Interviewer: The starting design is a nanobody against a stress-response A/B barrel domain-containing protein from Mycosphaerellales.

Target: MPIQRSTCFKLKSPEDAQNMIDAYKTVEQTQQRVSVPLQRAETDSRTYTESEHSTQDGKPYILSVRAHRTLDDPRSQGYNFIANTTFANMEDVKYYDEHCEAHQKLKVFAKDKVAGPPLVLHVET

Starting binder: EVQLVESGGGLVQPGGSLRLSCAASGFTFSKFGKIHWVRRAPGKGEELVARIWVETGVTYYADSVKGRFTISADISKNTAYLQMNSLRVEDTAVYYCARIELPPGFTPRLRYTVHWGQGTLVTVSS

A model of the two together, with the target as the first chain:
Amino acid sequence: MPIQRSTCFKLKSPEDAQNMIDAYKTVEQTQQRVSVPLQRAETDSRTYTESEHSTQDGKPYILSVRAHRTLDDPRSQGYNFIANTTFANMEDVKYYDEHCEAHQKLKVFAKDKVAGPPLVLHVET
Amino acid sequence: EVQLVESGGGLVQPGGSLRLSCAASGFTFSKFGKIHWVRRAPGKGEELVARIWVETGVTYYADSVKGRFTISADISKNTAYLQMNSLRVEDTAVYYCARIELPPGFTPRLRYTVHWGQGTLVTVSS
């Protein structure tokens, strides 16, 4: 059963909405499920490498990503931005939260643009 | 010189606790990235035990250690920790930390920098 996730934000500033939309588009374009974890490349404690090996070619796993400004409504409680992401199952949702590099980069990007934690809701569809 | 140094290993009885440390020298944990604790038991390959995304605090634990181990990082001290509780004989391994640095921003698969420590031995036996 697909999982629909709504992530609602309180953005500090209206101009941040377009930057957030662009960031979610980049998440859609760069998200991957990597099937093999990073392996230790060296046994020598002093070896440092800039690895030319990217994360292994993973496959896209997020079925859709849409992000929008909300319309004005006094009942919105200050939420003014929403991202809707669709996953095939709860395992992919856990991957998004725990392992997904694109999602972690989004969190860093969003940190100074939001006024508090997001509201996160999941439904089966 | 850039180094990661693990410490805190030793011999402990089943049910005991140890706290491993992983300290950086010659670089900082300030860049975007993650820290792994990886272990290698005798005759086995490497197992990712725990990871922390330093900027966000998001963690991952292998099923074999969930509820018993806790990873943390103190950026101001350039040190990561693995608190290991309720230790079992099967936790016996050499434990390594790794620091993985990633470029900032939204980019597809990228070159990254990995720093590995030399490892610290944990032995759990009666």
């Amino acid at each position: 059963m697909p999982i629909q996730r709504s992530t609602c934000f309180k953005l500090k500033s209206p101009e941040d909405a377009q930057n957030m939309i662009d960031a979610y588009k980049t998440v859609e374009q760069t998200q991957q499920r990597v099937s093999v974890p990073l392996q230790r490349a060296e046994t020598d404690s002093r070896t440092y490498t800039e690895s030319e090996h990217s994360t292994q070619d993973g496959k896209p796993y997020i079925l859709s990503v849409r992000a929008h400004r909300t319309l004005d409504d006094p009942r919105s409680q200050g939420y003014n931005f929403i991202a809707n992401t669709t996953f095939a199952n709860m395992e992919d949702v856990k991957y998004y939260d725990e392992h997904c590099e694109a999602h972690q980069k989004l969190k860093v990007f969003a940190k100074d643009k939001v006024a508090g934690p997001p509201l996160v809701l999941h439904v089966e569809t | 010189e850039v180094q990661l140094v693990e410490s805190g290993g030793g011999l402990v009885q089943p049910g005991g606790s140890l706290r491993l440390s992983c300290a950086a020298s010659g670089f900082t944990f300030s860049k975007f990235g993650k820290i792994h604790w990886v272990r290698r038991a005798p005759g086995k390959g490497e197992e990712l035990v725990a990871r922390i995304w330093v900027e966000t605090g998001v963690t991952y634990y292998a099923d074999s250690v969930k509820g018993r181990f806790t990873i943390s990082a103190d950026i101001s001290k350039n040190t990561a920790y693995l608190q290991m509780n309720s230790l079992r004989v099967e936790d016996t391994a050499v434990y390594y930390c790794a620091r993985i640095e990633l470029p900032p921003g939204f980019t597809p698969r990228l070159r990254y920098t990995v720093h590995w420590g030399q490892g610290t031995l944990v032995t759990v036996s009666s």

How does it sit?

Designer: Numbering each chain sequentially, binder Phe32 in CDR1 and Trp53 in CDR2 lie along the target's helical stretch from Glu98 to Val108, where binder Arg51 also makes hydrogen bonds. In CDR3, Phe106 rests against target Ala23, Thr26 and Phe109, while Arg111 pairs with target Glu50. None of these binders has been made or tested; structures and outcomes alike are computed.

Interviewer: Is the variant with Arg51Asn, Thr107Ser and Val114Ile worse at binding than the start?

Designer: No, it is predicted to be better, and becomes the parent sequence. Asn51 gives up arginine's hydrogen bonds to target Glu98 and His99. In CDR3, Ser107 stays peripheral, while the larger Ile114 meets target Pro37. That nonpolar contact may help, as may removing arginine, but the swaps come together, so none can take the credit.

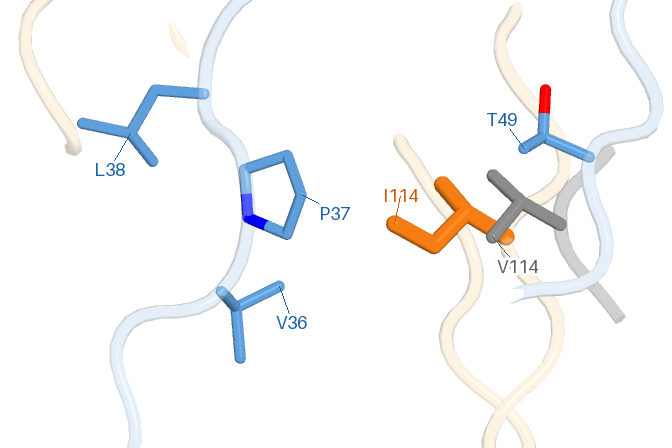
Val114Ile beside target Val36, Pro37 and Leu38, with the old side chain gray, the new one orange and target residues blue. These views use one predicted model apiece and draw its polar contacts as dashes; the text goes by what most predictions agree on, which may be fewer bonds.

Interviewer: With Ser107Asp, Leu110Tyr and Ile114Trp, is binding better, worse or the same?

Designer: Far worse, by prediction. In the parent sequence, CDR3's Leu110 lies against target Gln32 and Ile114 against target Pro37, while Ser107 grazes target Thr30. The variant cannot be placed reliably, so crowding by the new rings is only a guess.

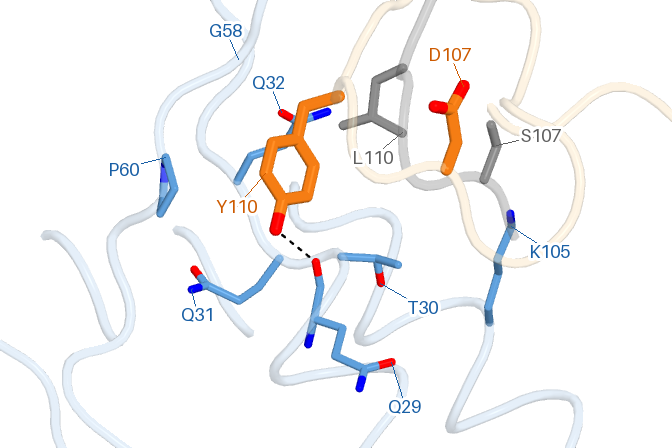
Leu110Tyr and Ser107Asp near target Thr30, Gln32 and Lys105.

Interviewer: Do Pro103Asp, Arg111Leu and Tyr112Phe leave affinity intact?

Designer: No, predicted affinity drops. In CDR3, Asp103 keeps the backbone hydrogen bond to target Lys105. Leu111 touches target His53 instead of Glu52, and Phe112 leaves target Val36, Pro37 and His53 for Leu38, Ser54 and Thr55. Framework contacts with target Leu38 also go, and this rearrangement may outweigh a new salt bridge from binder Lys34 to target Glu101.

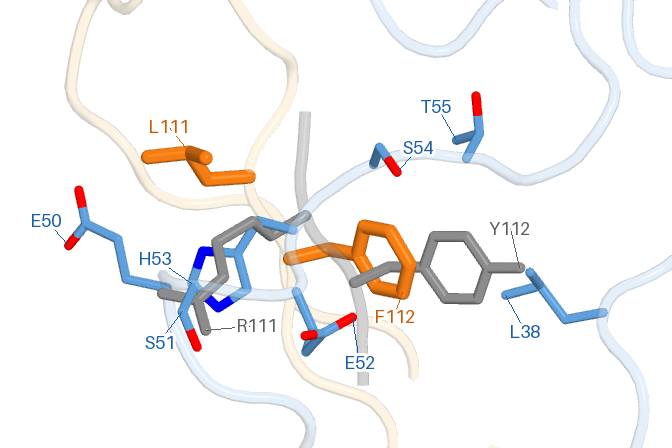
Tyr112Phe and Arg111Leu among target Leu38, Glu52, His53 and Thr55.

Interviewer: Which direction does binding move with Glu55Leu?

Designer: Downward, in the prediction. This CDR2 position still touches target Val108, but leucine cannot keep glutamate's salt bridge to target Lys111. Binder Lys31 also loses target Val108, and binder Leu102 loses target Lys105. In this setting, nothing seems to repay those losses.

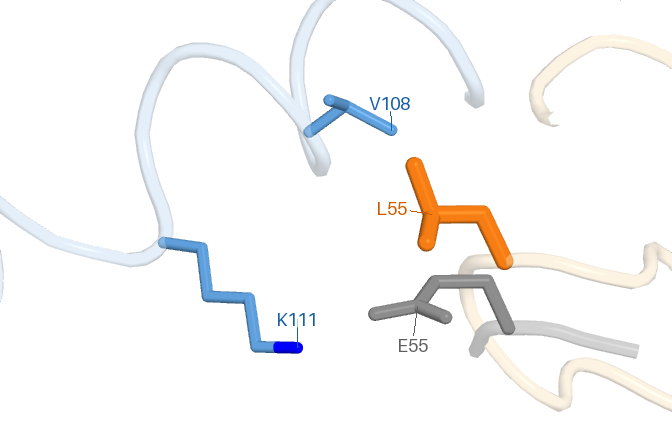
Glu55Leu beside target Val108 and Lys111.

Interviewer: Rate Trp53Tyr, Glu55Gln and Tyr112Met together: helps, hurts or neutral?

Designer: Hurts predicted binding severely. In the parent sequence, Trp53 hydrogen-bonds to the backbone of target Glu98, Glu55 pairs with target Lys111, and Tyr112 covers target Val36, Pro37 and His53. The swaps remove the indole, the charge and the ring behind those contacts, but with no dependable pose I cannot say which loss matters.

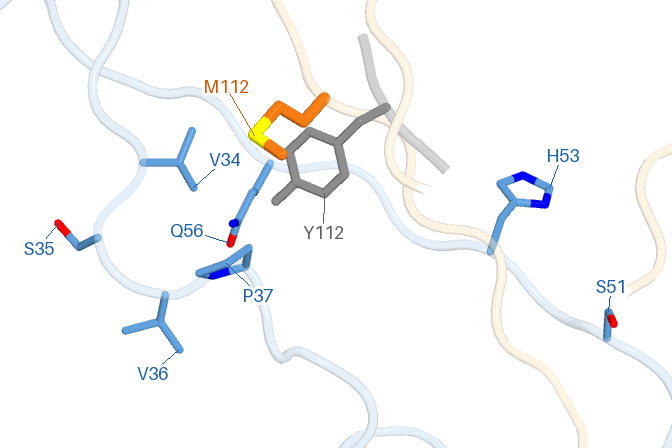
Tyr112Met near target Val36, Pro37 and His53.

Interviewer: Is the Leu102Tyr variant worse at binding than the parent sequence?

Designer: No, it is computed to be better, and the swap is kept. In CDR3, leucine touches target Glu101 and Lys105, whereas tyrosine retains only Glu101. Binder Tyr112 also loses target His53. A broad ring with a polar tip may suit this charged surface, but the contacts don't explain the gain.

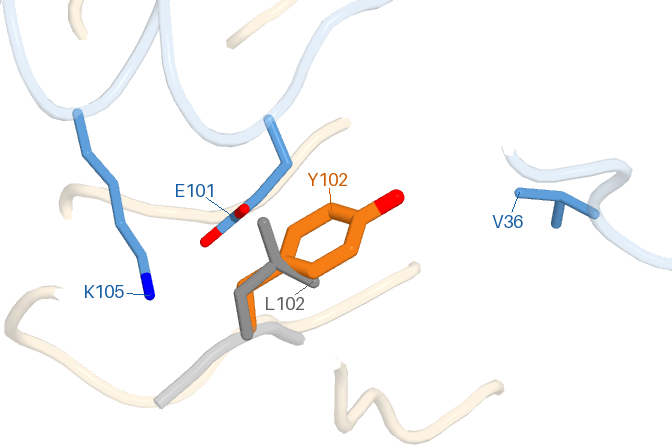
Leu102Tyr with target Val36, Glu101 and Lys105.

Interviewer: Is a variant with Trp53Phe, Val58Leu and Leu110Val better, worse or the same?

Designer: Much worse in predicted binding, with no trustworthy placement. Phenylalanine lacks the ring NH that lets Trp53 bond to the backbone of target Glu98. Valine shortens Leu110, which touches target Val34 and Glu101, while CDR2's Val58 has little contact to lose. The missing hydrogen bond is a plausible cause, though it is not isolated.

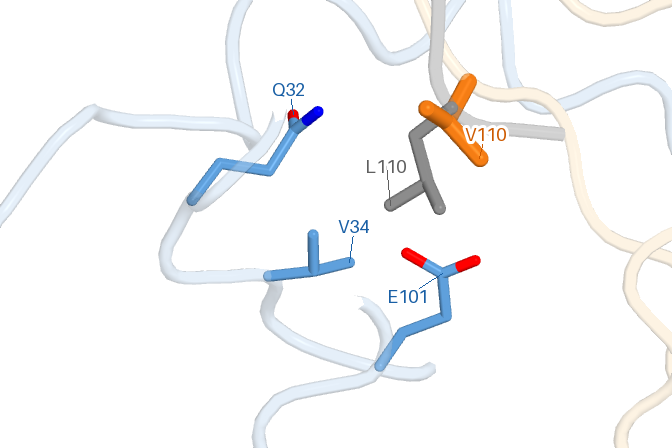
Leu110Val near target Gln32, Val34 and Glu101, with the variant laid onto the earlier design's pose.

Interviewer: With binder Tyr102 in place, does Glu55Leu leave affinity intact?

Designer: Predicted affinity actually increases, and Leu55 joins the parent sequence. It again keeps target Val108 and forfeits the salt bridge to target Lys111. This time, however, binder Phe32 gains target Gln104, and binder Tyr112 gains target Val36 and His53. Only position 102 separates the two backgrounds, so a swap's value can depend on a residue in another loop.

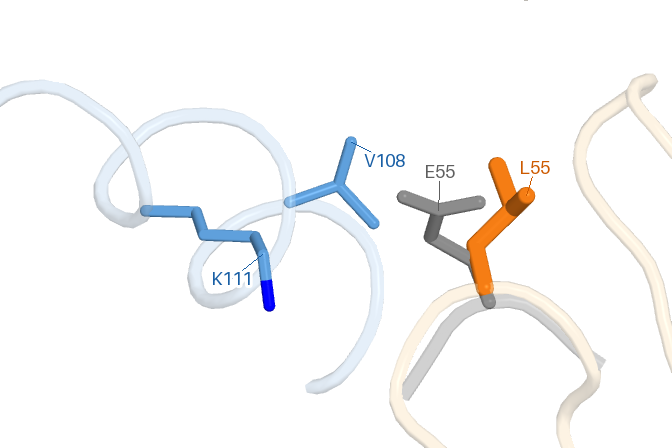
Glu55Leu with target Val108 and Lys111.

Interviewer: Which way does binding move with Asn51His, Leu55Tyr and Pro108Tyr?

Designer: It stays about flat in the prediction, so the parent sequence stands. His51 bonds to the backbone of target Glu98, Tyr55 reaches target Lys111 as well as Val108, and CDR3's Tyr108 only skims the surface. Binder Phe32 loses target Gln104, so gains and losses may cancel.

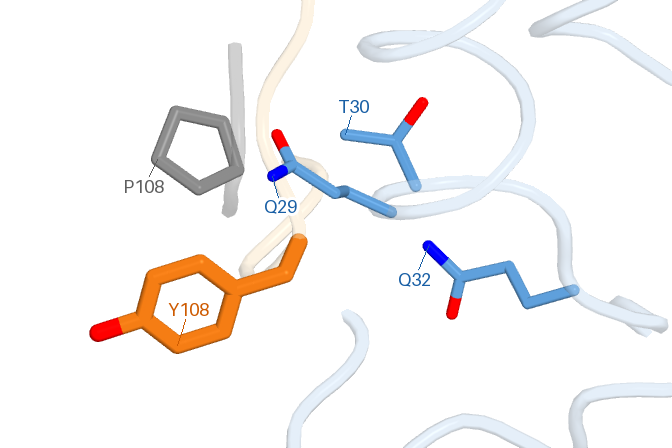
Pro108Tyr near target Gln29, Thr30 and Gln32.

Interviewer: Does Asn51Arg help, hurt or make no difference?

Designer: It hurts modelled binding greatly. The restored arginine hydrogen-bonds to target His99 and presses against it, but binder Trp53 loses that same histidine, and binder Tyr112 loses target Val36. I infer that the long, charged side chain disturbs packing worth more than its own hydrogen bond.

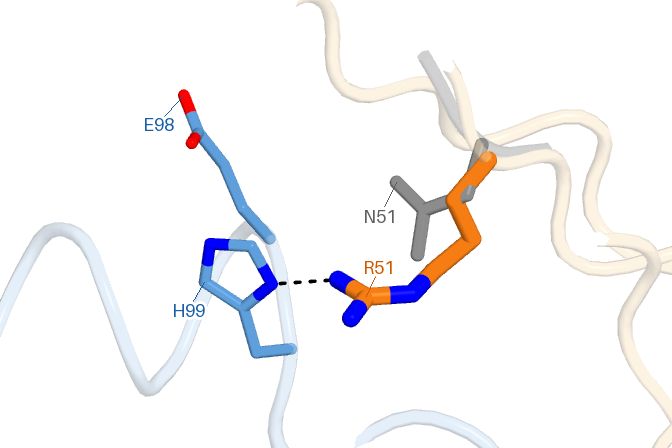
Asn51Arg beside target Glu98 and His99.

Interviewer: Is the Phe106Met variant worse at binding?

Designer: No, it is predicted to be roughly equivalent, and Phe106 stays. Its ring sits against target Ala23, Thr26, Lys105 and Phe109, whereas methionine merely brushes target Thr30. The contacts don't explain why losing that patch costs so little.

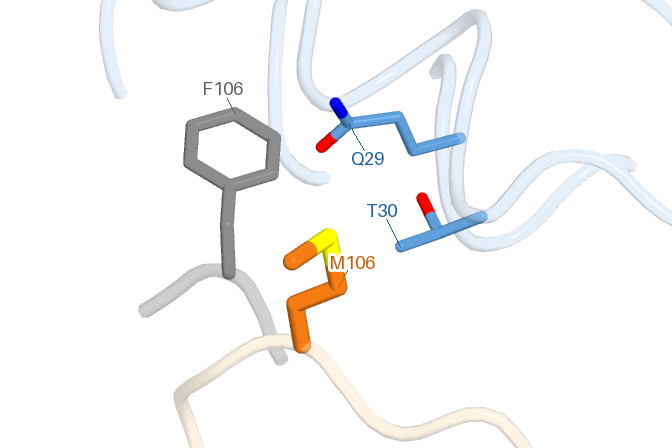
Phe106Met near target Gln29 and Thr30, with the old binder laid onto the new pose.

Interviewer: Is Phe32Ile better, worse or the same?

Designer: Worse, by prediction. Phenylalanine spans target Glu101, Gln104, Lys105 and Val108, while isoleucine holds only the latter pair. A flat ring probably covers the carbon portions of these helix side chains better than a short, branched group does.

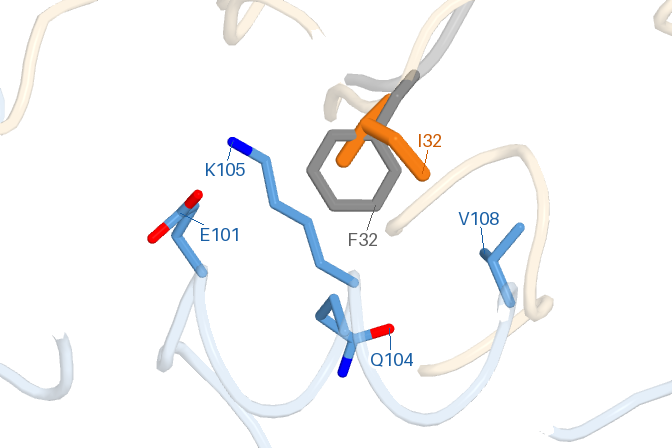
Phe32Ile against target Glu101, Gln104, Lys105 and Val108.

Interviewer: Does Phe32Trp leave affinity intact?

Designer: No, computed affinity drops steeply. Tryptophan also loses target Glu101 and Gln104, and new contacts elsewhere, including a backbone hydrogen bond from binder Gly117 to target Arg40, don't compensate. Being aromatic seems insufficient; the ring's size and shape apparently matter too.

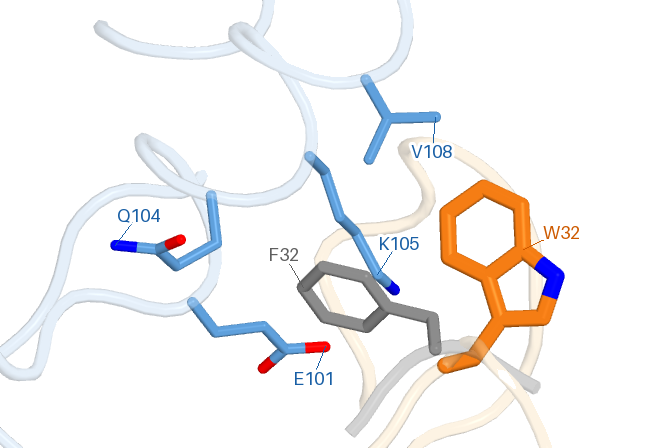
Phe32Trp against target Glu101, Gln104, Lys105 and Val108.

Interviewer: Where does binding go with Ile114Leu?

Designer: Essentially nowhere, as modelled, so Ile114 remains. Leucine keeps target Pro37 and loses target His53, while binder Gly117 gains the bond to target Arg40. Either medium-sized nonpolar side chain seems adequate beside the proline ring.

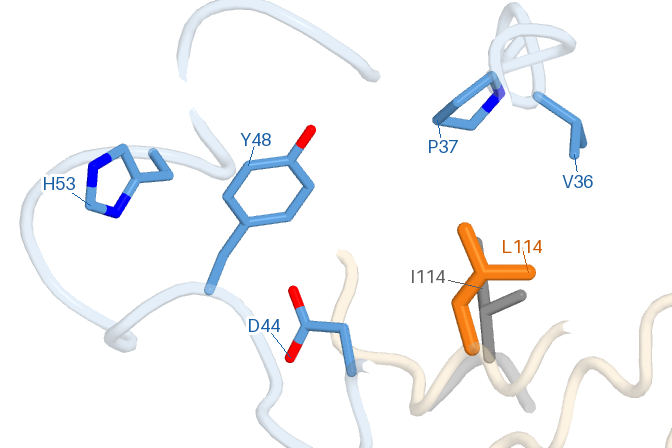
Ile114Leu near target Val36, Pro37 and His53.

Interviewer: How do you rate Phe32Asp, Tyr102Phe and Ser107His together?

Designer: They hurt predicted binding badly. Phe102 still touches target Glu101 and His107 remains peripheral, but Asp32 retains only a glancing contact with target Val108. Replacing a ring with a small acid near target Glu101 is the likeliest cause, given the other swaps at 32, though its companions may contribute.

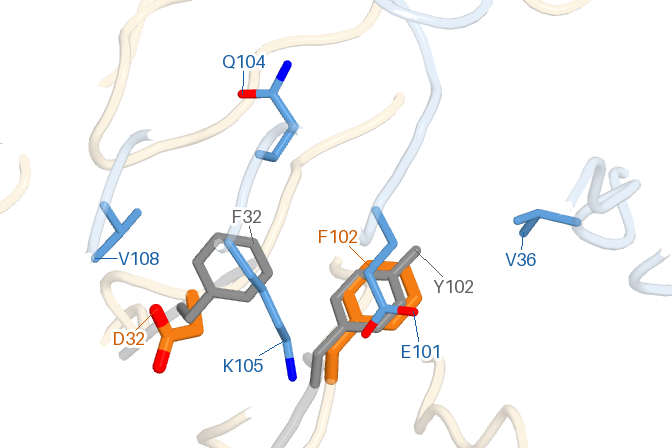
Phe32Asp and Tyr102Phe with target Glu101, Gln104, Lys105 and Val108.

Interviewer: Is the Asn51Ser variant worse than the parent sequence?

Designer: No, expected binding is about equal, and Asn51 is retained. Both side chains scarcely reach target His99. A small polar residue here probably serves by leaving room for binder Trp53.

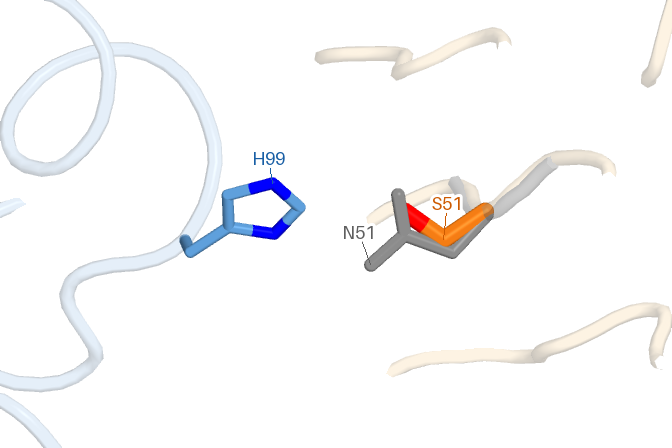
Asn51Ser beside target His99.

Interviewer: Better, worse or the same with Phe32Leu, Pro103Ala and Ile114Leu?

Designer: Far worse, the prediction says. Leu32 holds only target Lys105, and Ala103 preserves the backbone bond to that lysine. Leu114 loosens from target Pro37, and binder Glu46 and Leu48 lose target Leu38. Since Ile114Leu alone is tolerated, suspicion falls on the other swaps or on the combination.

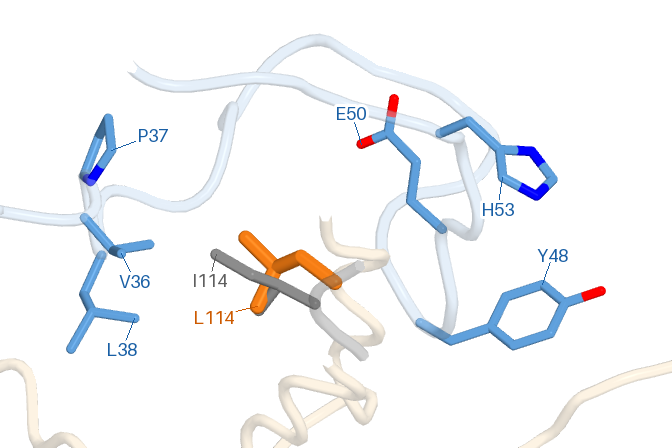
Ile114Leu among target Pro37, Leu38, Glu50 and His53.

Interviewer: Is affinity intact after Asn51Glu, Gly105Glu and Leu110Val?

Designer: No, predicted affinity falls sharply. Glu51 hydrogen-bonds to target His99, and CDR3's Glu105 keeps the backbone bond to target Lys105. But Val110 loses both a backbone bond with target Thr55 and contact with target Glu101. That loss could matter, as could adding negative charge near target Glu98.

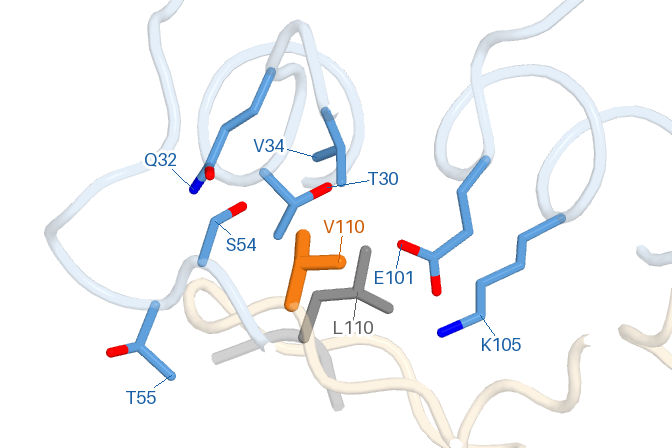
Leu110Val near target Val34, Thr55 and Glu101.

Interviewer: Which design comes out best overall?

Designer: The one carrying Arg51Asn, Glu55Leu, Leu102Tyr, Thr107Ser and Val114Ile. It is predicted to bind far better than the start, with a confidently modelled interface.

Its sequence: EVQLVESGGGLVQPGGSLRLSCAASGFTFSKFGKIHWVRRAPGKGEELVANIWVLTGVTYYADSVKGRFTISADISKNTAYLQMNSLRVEDTAVYYCARIEYPPGFSPRLRYTIHWGQGTLVTVSS

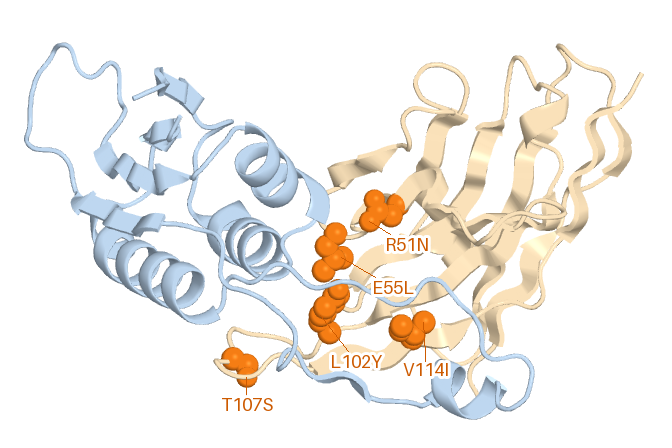
The whole final complex, with the target pale blue, the binder pale orange and side chains that differ from the start as orange spheres.

Interviewer: What does this target want from a binder?

Designer: The predictions favor well-fitted rings along the target's Glu98 to Val108 stretch. Binder Phe32 has the clearest support, and tyrosine beats leucine at 102. Trp53 supplies both packing and a hydrogen bond, though its swaps never come alone. Beside it, position 51 does well with small, neutral asparagine or serine. Leucine at 55, against target Val108, is favored with Tyr102 but not with Leu102.

A second patch, target Val36, Pro37, Leu38 and His53, takes largely nonpolar contacts from binder Tyr112, isoleucine or leucine at 114, and framework Leu48 and Trp116. CDR3 adds backbone hydrogen bonds, from Pro103 and Gly105 to target Lys105 and from Leu110 to target Thr55. Binder position 106 accepts methionine as well as phenylalanine.

The predictions argue against arginine at 51 and against either shrinking or enlarging Phe32. Every combination that changes Trp53, Leu110 or Tyr112 also fares worse, so those binder residues are safest left alone, even though the blame cannot be assigned individually.